The starting design is a 64-residue minibinder set against an archaeal NADPH-dependent 7-cyano-7-deazaguanine reductase, QueF.

Target sequence: MRDLLKTFENINKGKQYVCEHTFPELTAVCPTTQLPDFYTLRLLYEPNEKIIELKSLKLYLVNYRNEGIYHEELINKIMEDLKAVIEPNWIFIELEVAVRGGISTSVRRYWDKDEGDDIERAIEGI

Starting binder sequence: SERGRRLRQGLAALKEYKERYSAENGGSYPTEAQLQAVLSRFLSPFDAEIWAFIVPRMGRRLNQ

Computed backbone of the complex, before any changes:
Amino acid sequence: MRDLLKTFENINKGKQYVCEHTFPELTAVCPTTQLPDFYTLRLLYEPNEKIIELKSLKLYLVNYRNEGIYHEELINKIMEDLKAVIEPNWIFIELEVAVRGGISTSVRRYWDKDEGDDIERAIEGI
Amino acid sequence: SERGRRLRQGLAALKEYKERYSAENGGSYPTEAQLQAVLSRFLSPFDAEIWAFIVPRMGRRLNQ
Repeated sequence: MRDLLKTFENINKGKQYVCEHTFPELTAVCPTTQLPDFYTLRLLYEPNEKIIELKSLKLYLVNYRNEGIYHEELINKIMEDLKAVIEPNWIFIELEVAVRGGISTSVRRYWDKDEGDDIERAIEGI
Repeated sequence: SERGRRLRQGLAALKEYKERYSAENGGSYPTEAQLQAVLSRFLSPFDAEIWAFIVPRMGRRLNQ
């Protein structure tokens, strides 16, 4: 599915800005129950050379709708694909899982091109 | 990198601030504005705002 993702050149390199995108209609299949899981994905990244093309990002995300995948695996796969394609200065991803039975679940990942995953550890306990 | 170093310094200061704030306020968590004020000592106003958004989302999950 990574091959679906397209980018444009960041013609505003040299100006600091953050791209924020929210996709409230992400769906995948729970491997255990075979029922759909519903997500809101929040993506924040600071572009370097490239920005994500939004039509391709939507298509990429929609293609998970029949994918049997757990929440933790889903966020890690999305992170690795976006990281590889966008090559951002840093990227933050949040999956909010639709609440059932009063339990809310969110999974979150952060990656930094200079610091890797070390910033996640630096935030731990704050 | 210089940005990464400043971010680490800001996060370390923020951890110390949060620990003191929680001890003084019955275990409560600082507001986003309070986090931003601490981070502004180390980061640009732009970065301080962004990281005041990110940190409680990452850190509170680990504390719960």

All structures and outcomes here are computed, so better and worse describe predictions and never a measured affinity.

The binder meets the target mainly through helices 1 and 3. Helix 1 follows the target's last helix and tail, with binder Leu7, Leu11 and Leu14 against target Ile119, Ile123 and Ile126. Binder Arg3 and Arg8 pair with nearby acidic residues. Helix 3 crosses the target's sheet, running from Phe46, beside target Gln16, Tyr17 and Val18, to Met58, beside target Phe92 and Arg108. Each design is made from the running best and compared with it, beginning with this one.

Problem: Is predicted binding better after F53E, in helix 3, or not?

Solution: Not better; it is about the same. Binder Phe53 rests against target Arg42 and Leu44. Glutamate gives up those contacts and sits near the like charge of target Glu20, while binder Arg8 loses its salt bridge to target Asp118. The ring appears to contribute little, and the starting design stays.

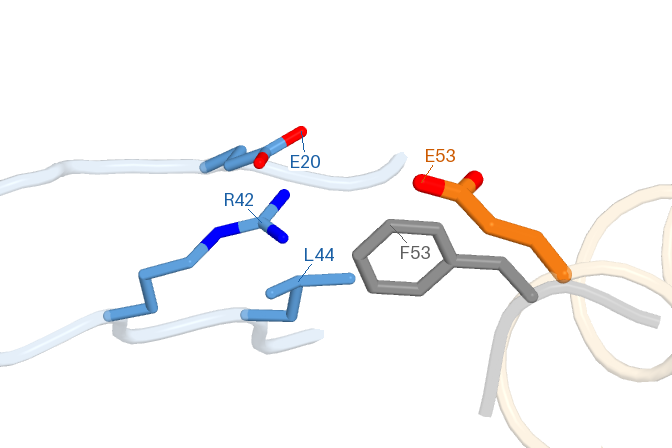
F53E with target Glu20, Arg42 and Leu44, showing the old side chain in gray, the new one in orange and target residues in blue. In every panel, a dashed line is a polar contact in that particular model; the text goes by what most predictions agree on, which may be fewer bonds.

Problem: Answer with up, down, or flat: how does L62N, in the binder's closing loop, affect predicted binding?

Solution: Flat. Binder Leu62 leans on target Glu124, whereas asparagine only grazes target Ser106. A leucine against an acidic residue probably offers little to lose. The change is dropped.

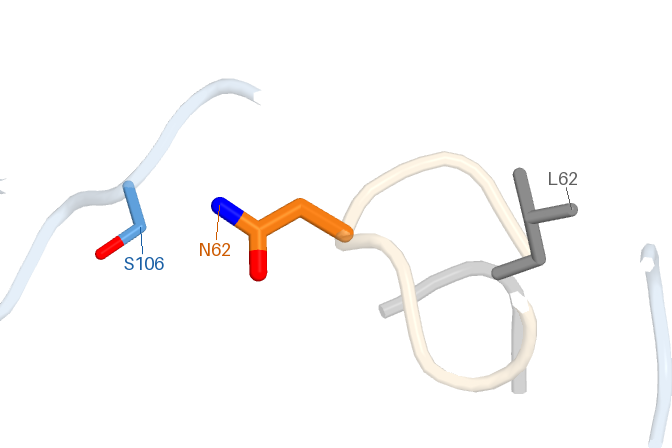
L62N with target Ser106, the old binder overlaid on the new pose.

Problem: Should I expect G59N, at the end of helix 3, to boost binding?

Solution: No, expect essentially no change. Binder Gly59 only brushes the target, while asparagine hydrogen-bonds to the backbone of target Ile123 and Ile126. Binder Arg3 and Arg60 also gain polar contacts, but Leu11 leaves target Ile123, Met58 leaves target Glu120 and Arg8 leaves target Asp118. Gains and losses may cancel, and the starting design stays.

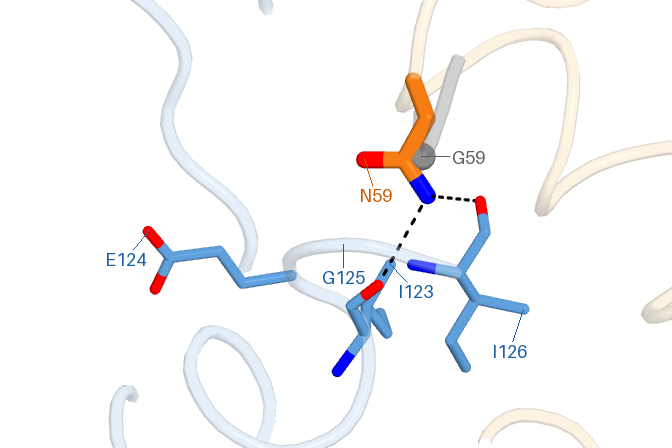
G59N with target Ile123 through Ile126, the old binder overlaid on the new pose.

Problem: Is computed binding better after L62I, in the closing loop, or not?

Solution: Not better; it is about level. Isoleucine keeps the binder's position 62 hydrophobic but loses target Glu124 and finds no lasting partner. As with asparagine, the loss seems harmless. The change is set aside.

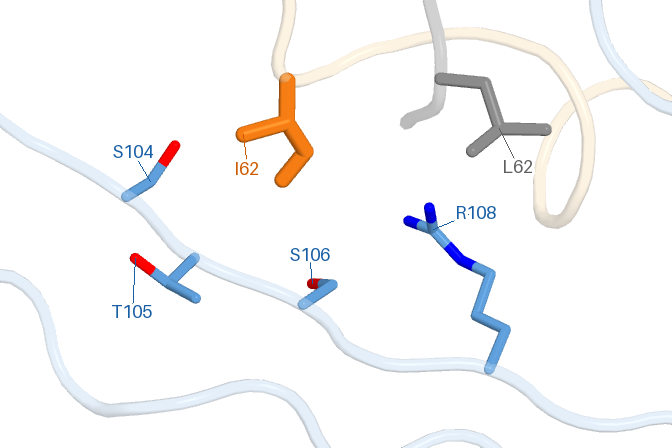
L62I with target Ser104, Thr105, Ser106 and Arg108, the old binder overlaid on the new pose.

Problem: Up, down, or flat: how does F53Q, in helix 3, affect modelled binding?

Solution: Flat. Glutamine abandons target Arg42 and Leu44 without settling against anything else. Both charged and neutral polar replacements are tolerated, suggesting that binder Phe53 is peripheral. The starting design remains the running best.

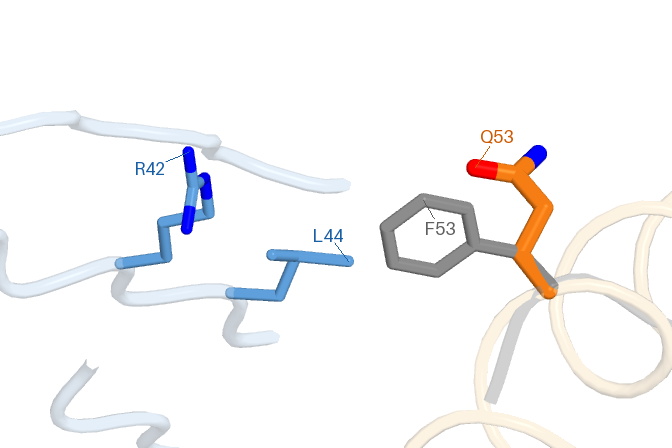
F53Q with target Arg42 and Leu44.

Problem: Should I expect W51F, midway along helix 3, to boost binding?

Solution: Yes, a boost is predicted. Binder Trp51 touches target Tyr110, Ile119 and Ile123, while phenylalanine keeps only Tyr110. The hydrogen bonds from binder Lys18 to target Gly125 and from binder Asp47 to target Gln16 also disappear. The smaller ring may fit more comfortably, but the contacts do not explain the gain. W51F is carried forward.

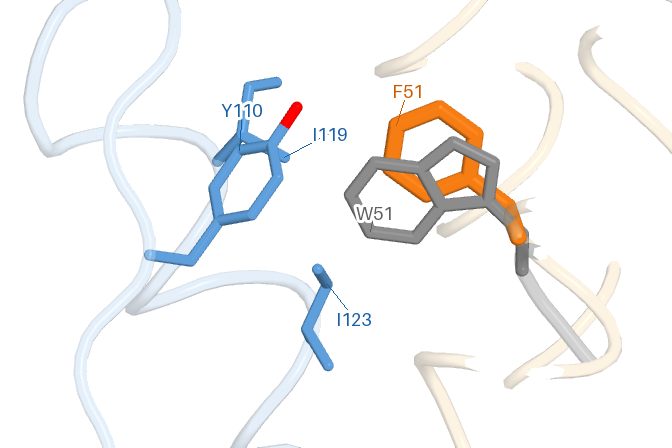
W51F with target Tyr110, Ile119 and Ile123.

Problem: With Phe51 in the binder, is predicted binding better after G59N, or not?

Solution: Better, yes. Where glycine makes only glancing contact, binder Asn59 hydrogen-bonds to the backbone of target Ile123, Gly125 and Ile126. Binder Lys18 regains its bond to target Gly125, although Arg60 approaches the like charge of target Arg108.

An amide suits the exposed backbone at a helix end. The same change is neutral alongside Trp51, so its value seems to depend on its surroundings. The running best now carries W51F+G59N.

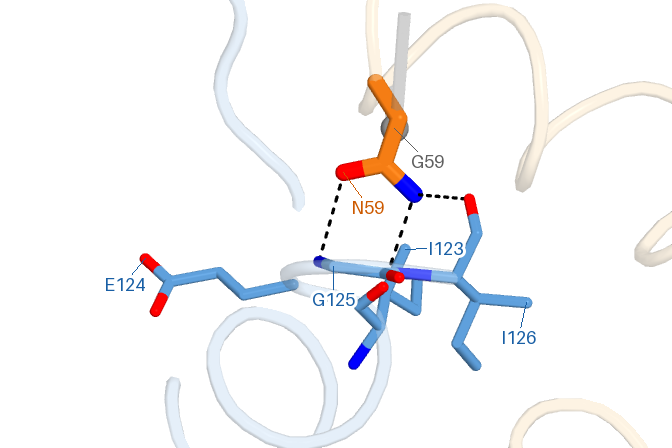
G59N with target Ile123, Glu124, Gly125 and Ile126.

Problem: Up, down, or flat: how does I50P, within helix 3, affect computed binding?

Solution: Down, by a lot. Binder Ile50 nestles against target Val18 and Trp90, but with proline the complex cannot be placed reliably. Proline lacks the backbone NH that a helix needs, so it probably distorts helix 3 as well as removing a hydrophobic contact. Ile50 stays.

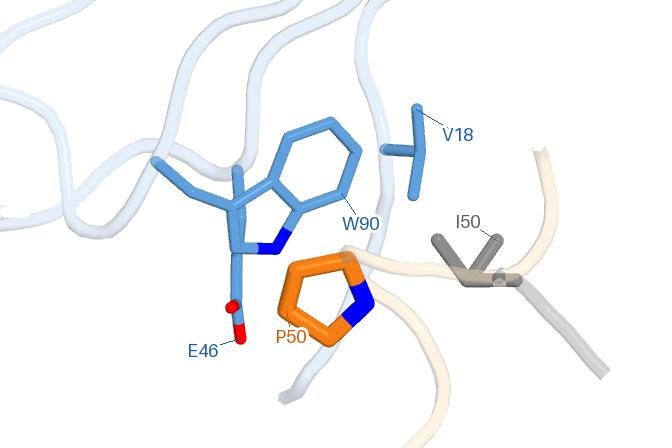
I50P with target Val18, Glu46 and Trp90, the variant overlaid on the earlier design's pose.

Problem: Should I expect M58I, late in helix 3, to boost binding?

Solution: No, expect a decline. Binder Met58 reaches target Phe92, Arg108, Arg109, Tyr110, Glu120 and Ile123. Isoleucine keeps only Phe92, Tyr110 and Ile123, and neighboring binder Asn59 loses its bond to target Gly125. A long, flexible chain likely fills the space between sheet and helix better than a short, branched one. Met58 stays.

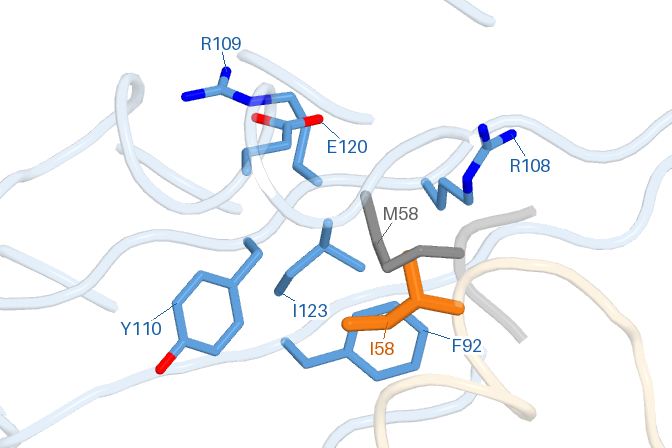
M58I with target Phe92, Arg108, Arg109, Tyr110, Glu120 and Ile123.

Problem: Is modelled binding better after S1Y, at the binder's N-terminus, or not?

Solution: It's worse. Binder Ser1 lies against target Asp114 and hydrogen-bonds to it, whereas tyrosine makes no consistent contact. Binder Arg3 gains a salt bridge to that aspartate, yet the design still falls behind. A small hydroxyl side chain seems better suited to this acidic loop, and Ser1 is retained.

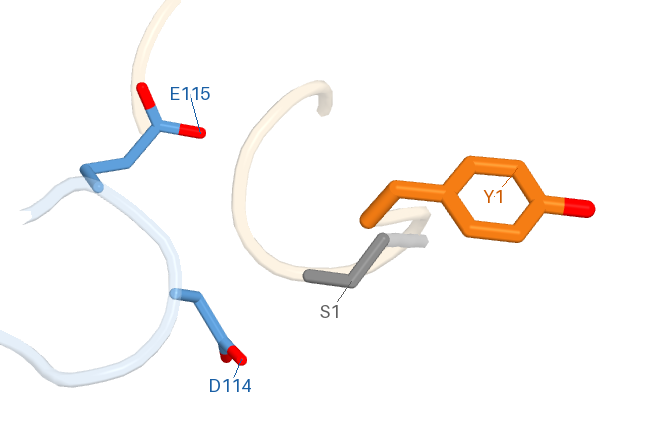
S1Y with target Asp114 and Glu115.

Problem: Up, down, or flat: how does N59S, at the end of helix 3, affect predicted binding?

Solution: Down. Serine touches target Ile126 but loses asparagine's hydrogen bonds to the target backbone, and binder Leu11 slips off target Ala122. Serine is polar too, but probably too short to make those bonds. Asn59 stays.

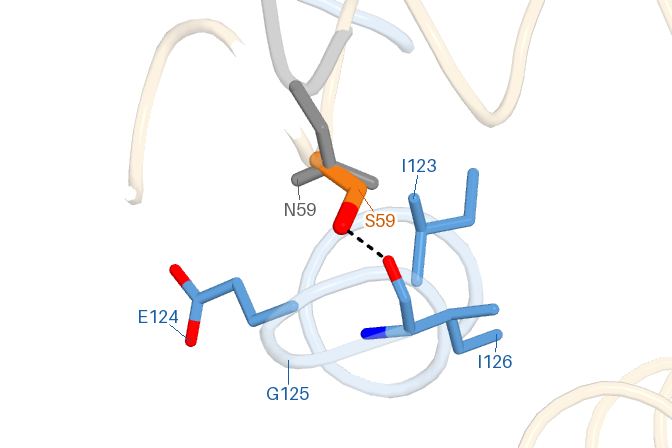
N59S with target Ile123 through Ile126.

Problem: Should I expect L11R, in the middle of helix 1, to boost binding?

Solution: No, expect a steep decline. Binder Leu11 sits among target Ala122, Ile123 and Ile126. Arginine turns instead to target Asp118, hydrogen-bonding to its backbone. Binder Lys18 and Tyr29 lose their bonds to the target's tail, despite some new contacts near the start of helix 1. A charge probably cannot settle into this nonpolar patch, so Leu11 is kept.

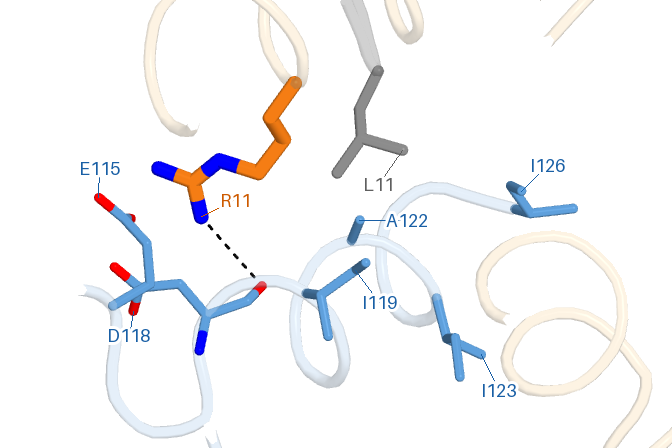
L11R with target Glu115, Asp118, Ile119, Ala122, Ile123 and Ile126.

Problem: Is computed binding better after R8L, in helix 1, or not?

Solution: Better, yes. Binder Arg8 forms a salt bridge with target Glu115, while leucine lies against Glu115, Asp118 and Ile119. Binder Ser1 gains a backbone hydrogen bond to target Glu115 and Arg3 pairs with target Asp114, though Met58 leaves target Glu120.

Exposed salt bridges often contribute little because water competes for both partners. Covering target Ile119 and the carbon stems of its acidic neighbors may be worth more. The running best becomes R8L+W51F+G59N.

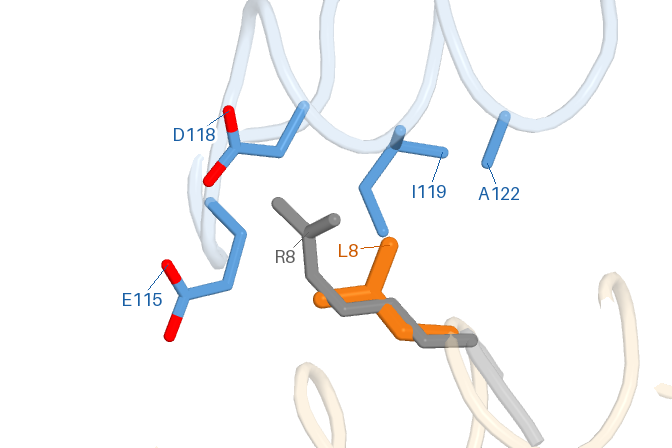
R8L with target Glu115, Asp118, Ile119 and Ala122.

Problem: Up, down, or flat: how does G4A, early in helix 1, affect modelled binding?

Solution: Down. Binder Gly4 skims target Asp114, Glu115 and Ile119. Alanine presses on Glu115, and binder Ser1 loses its backbone bond to that residue. Although alanine generally favors helices, even a methyl group may hinder the close approach here. Gly4 stays.

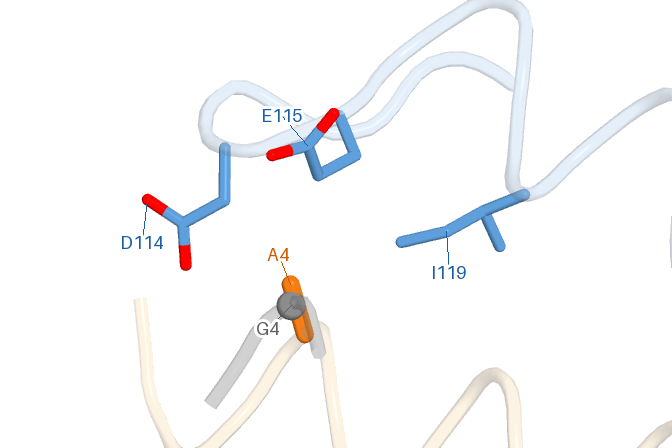
G4A with target Asp114, Glu115 and Ile119.

Problem: Should I expect F46D, near the start of helix 3, to boost binding?

Solution: No, expect a large decline. Binder Phe46 spreads across target Gln16, Tyr17, Val18 and Glu46, while aspartate scarcely reaches Gln16. Binder Asp47 gains a hydrogen bond to target Gln16, but Ser1 loses its bond to target Glu115. Losing the broad nonpolar surface is the likely cost, perhaps compounded by a negative charge near target Glu46. The change is discarded.

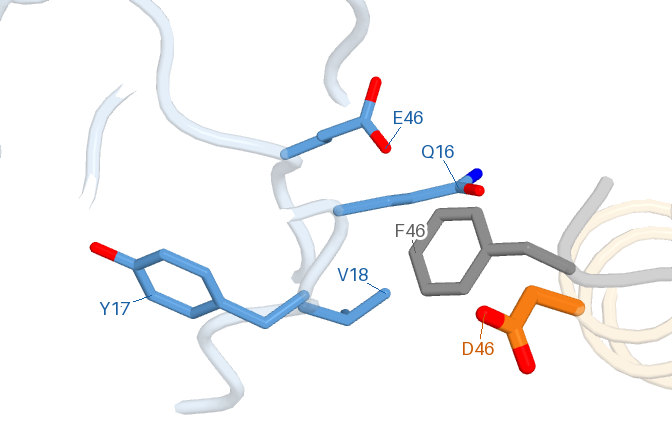
F46D with target Gln16, Tyr17, Val18 and Glu46.

Problem: Is predicted binding better after F46L, at the same site, or not?

Solution: It's worse. Leucine keeps target Gln16, Tyr17 and Val18 but misses Glu46. Binder Asp47, Phe53 and Ile54 gain contacts, while Ser1 again loses its bond to target Glu115. The decline is milder than with aspartate, suggesting that hydrophobicity helps and the larger ring helps further. Phe46 stays.

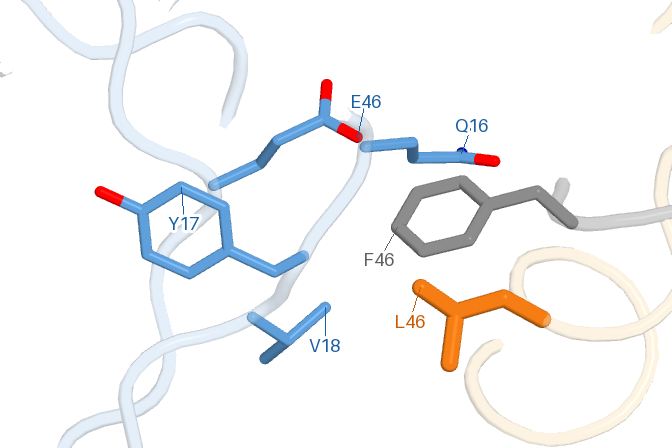
F46L with target Gln16, Tyr17, Val18 and Glu46.

Problem: Up, down, or flat: how does L14F, in helix 1, affect computed binding?

Solution: Down. Both side chains touch target Ile126, so the direct contact does not explain it. Elsewhere, binder Arg3 trades target Asp112 and Asp114 for Glu46, and binder Leu8 leaves target Asp118, hinting that the bulkier ring shifts helix 1. Leu14 is retained.

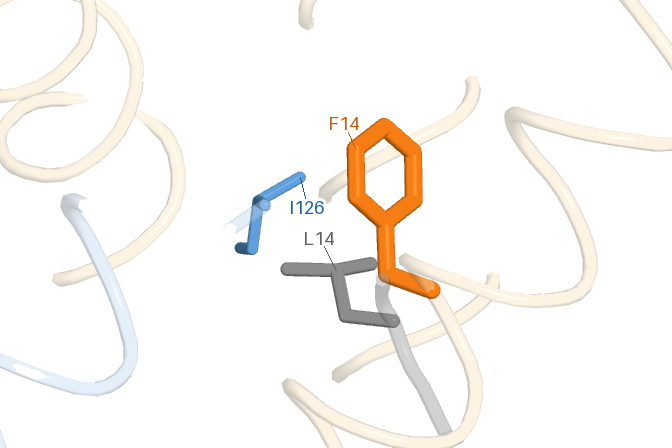
L14F with target Ile126.

The best design overall is R8L+W51F+G59N. It is predicted to bind far better than the starting design, and its modelled interface is confident.

Final binder sequence: SERGRRLLQGLAALKEYKERYSAENGGSYPTEAQLQAVLSRFLSPFDAEIFAFIVPRMNRRLNQ

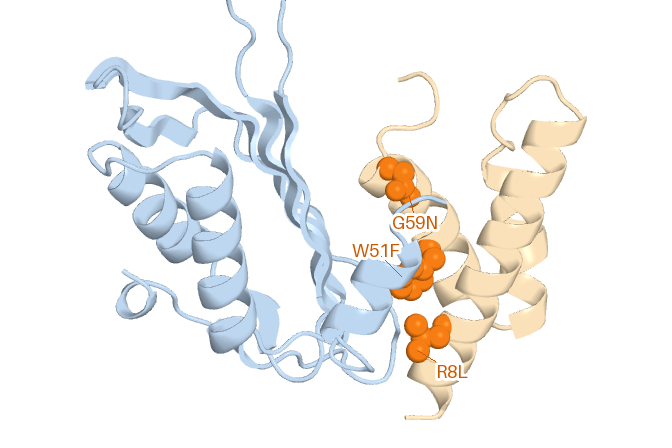
The whole final complex, with the target in pale blue, the binder in pale orange and side chains that differ from the start as orange spheres.

For this target, the predictions favor a nonpolar core with polar contacts at its ends. On binder helix 1, they favor leucines at positions 8, 11 and 14, facing the target's last helix and tail. Beside the target's acidic loop, they favor a small polar Ser1 and a compact Gly4.

On binder helix 3, they favor phenylalanine at 46 across target Gln16 to Val18, helix-compatible Ile50 against target Val18 and Trp90, and phenylalanine over tryptophan at 51 against target Tyr110. Flexible Met58 suits the space between the target's sheet and helix. With Phe51 present, Asn59 supplies an amide that reaches the backbone of the target's tail. Binder positions 53 and 62 tolerate the replacements tried.

The predictions disfavor arginine at binder position 11, aspartate at 46 and proline at 50 most strongly. They also weigh against extra bulk at 1, 4 and 14, and against shorter side chains at 46, 58 and 59.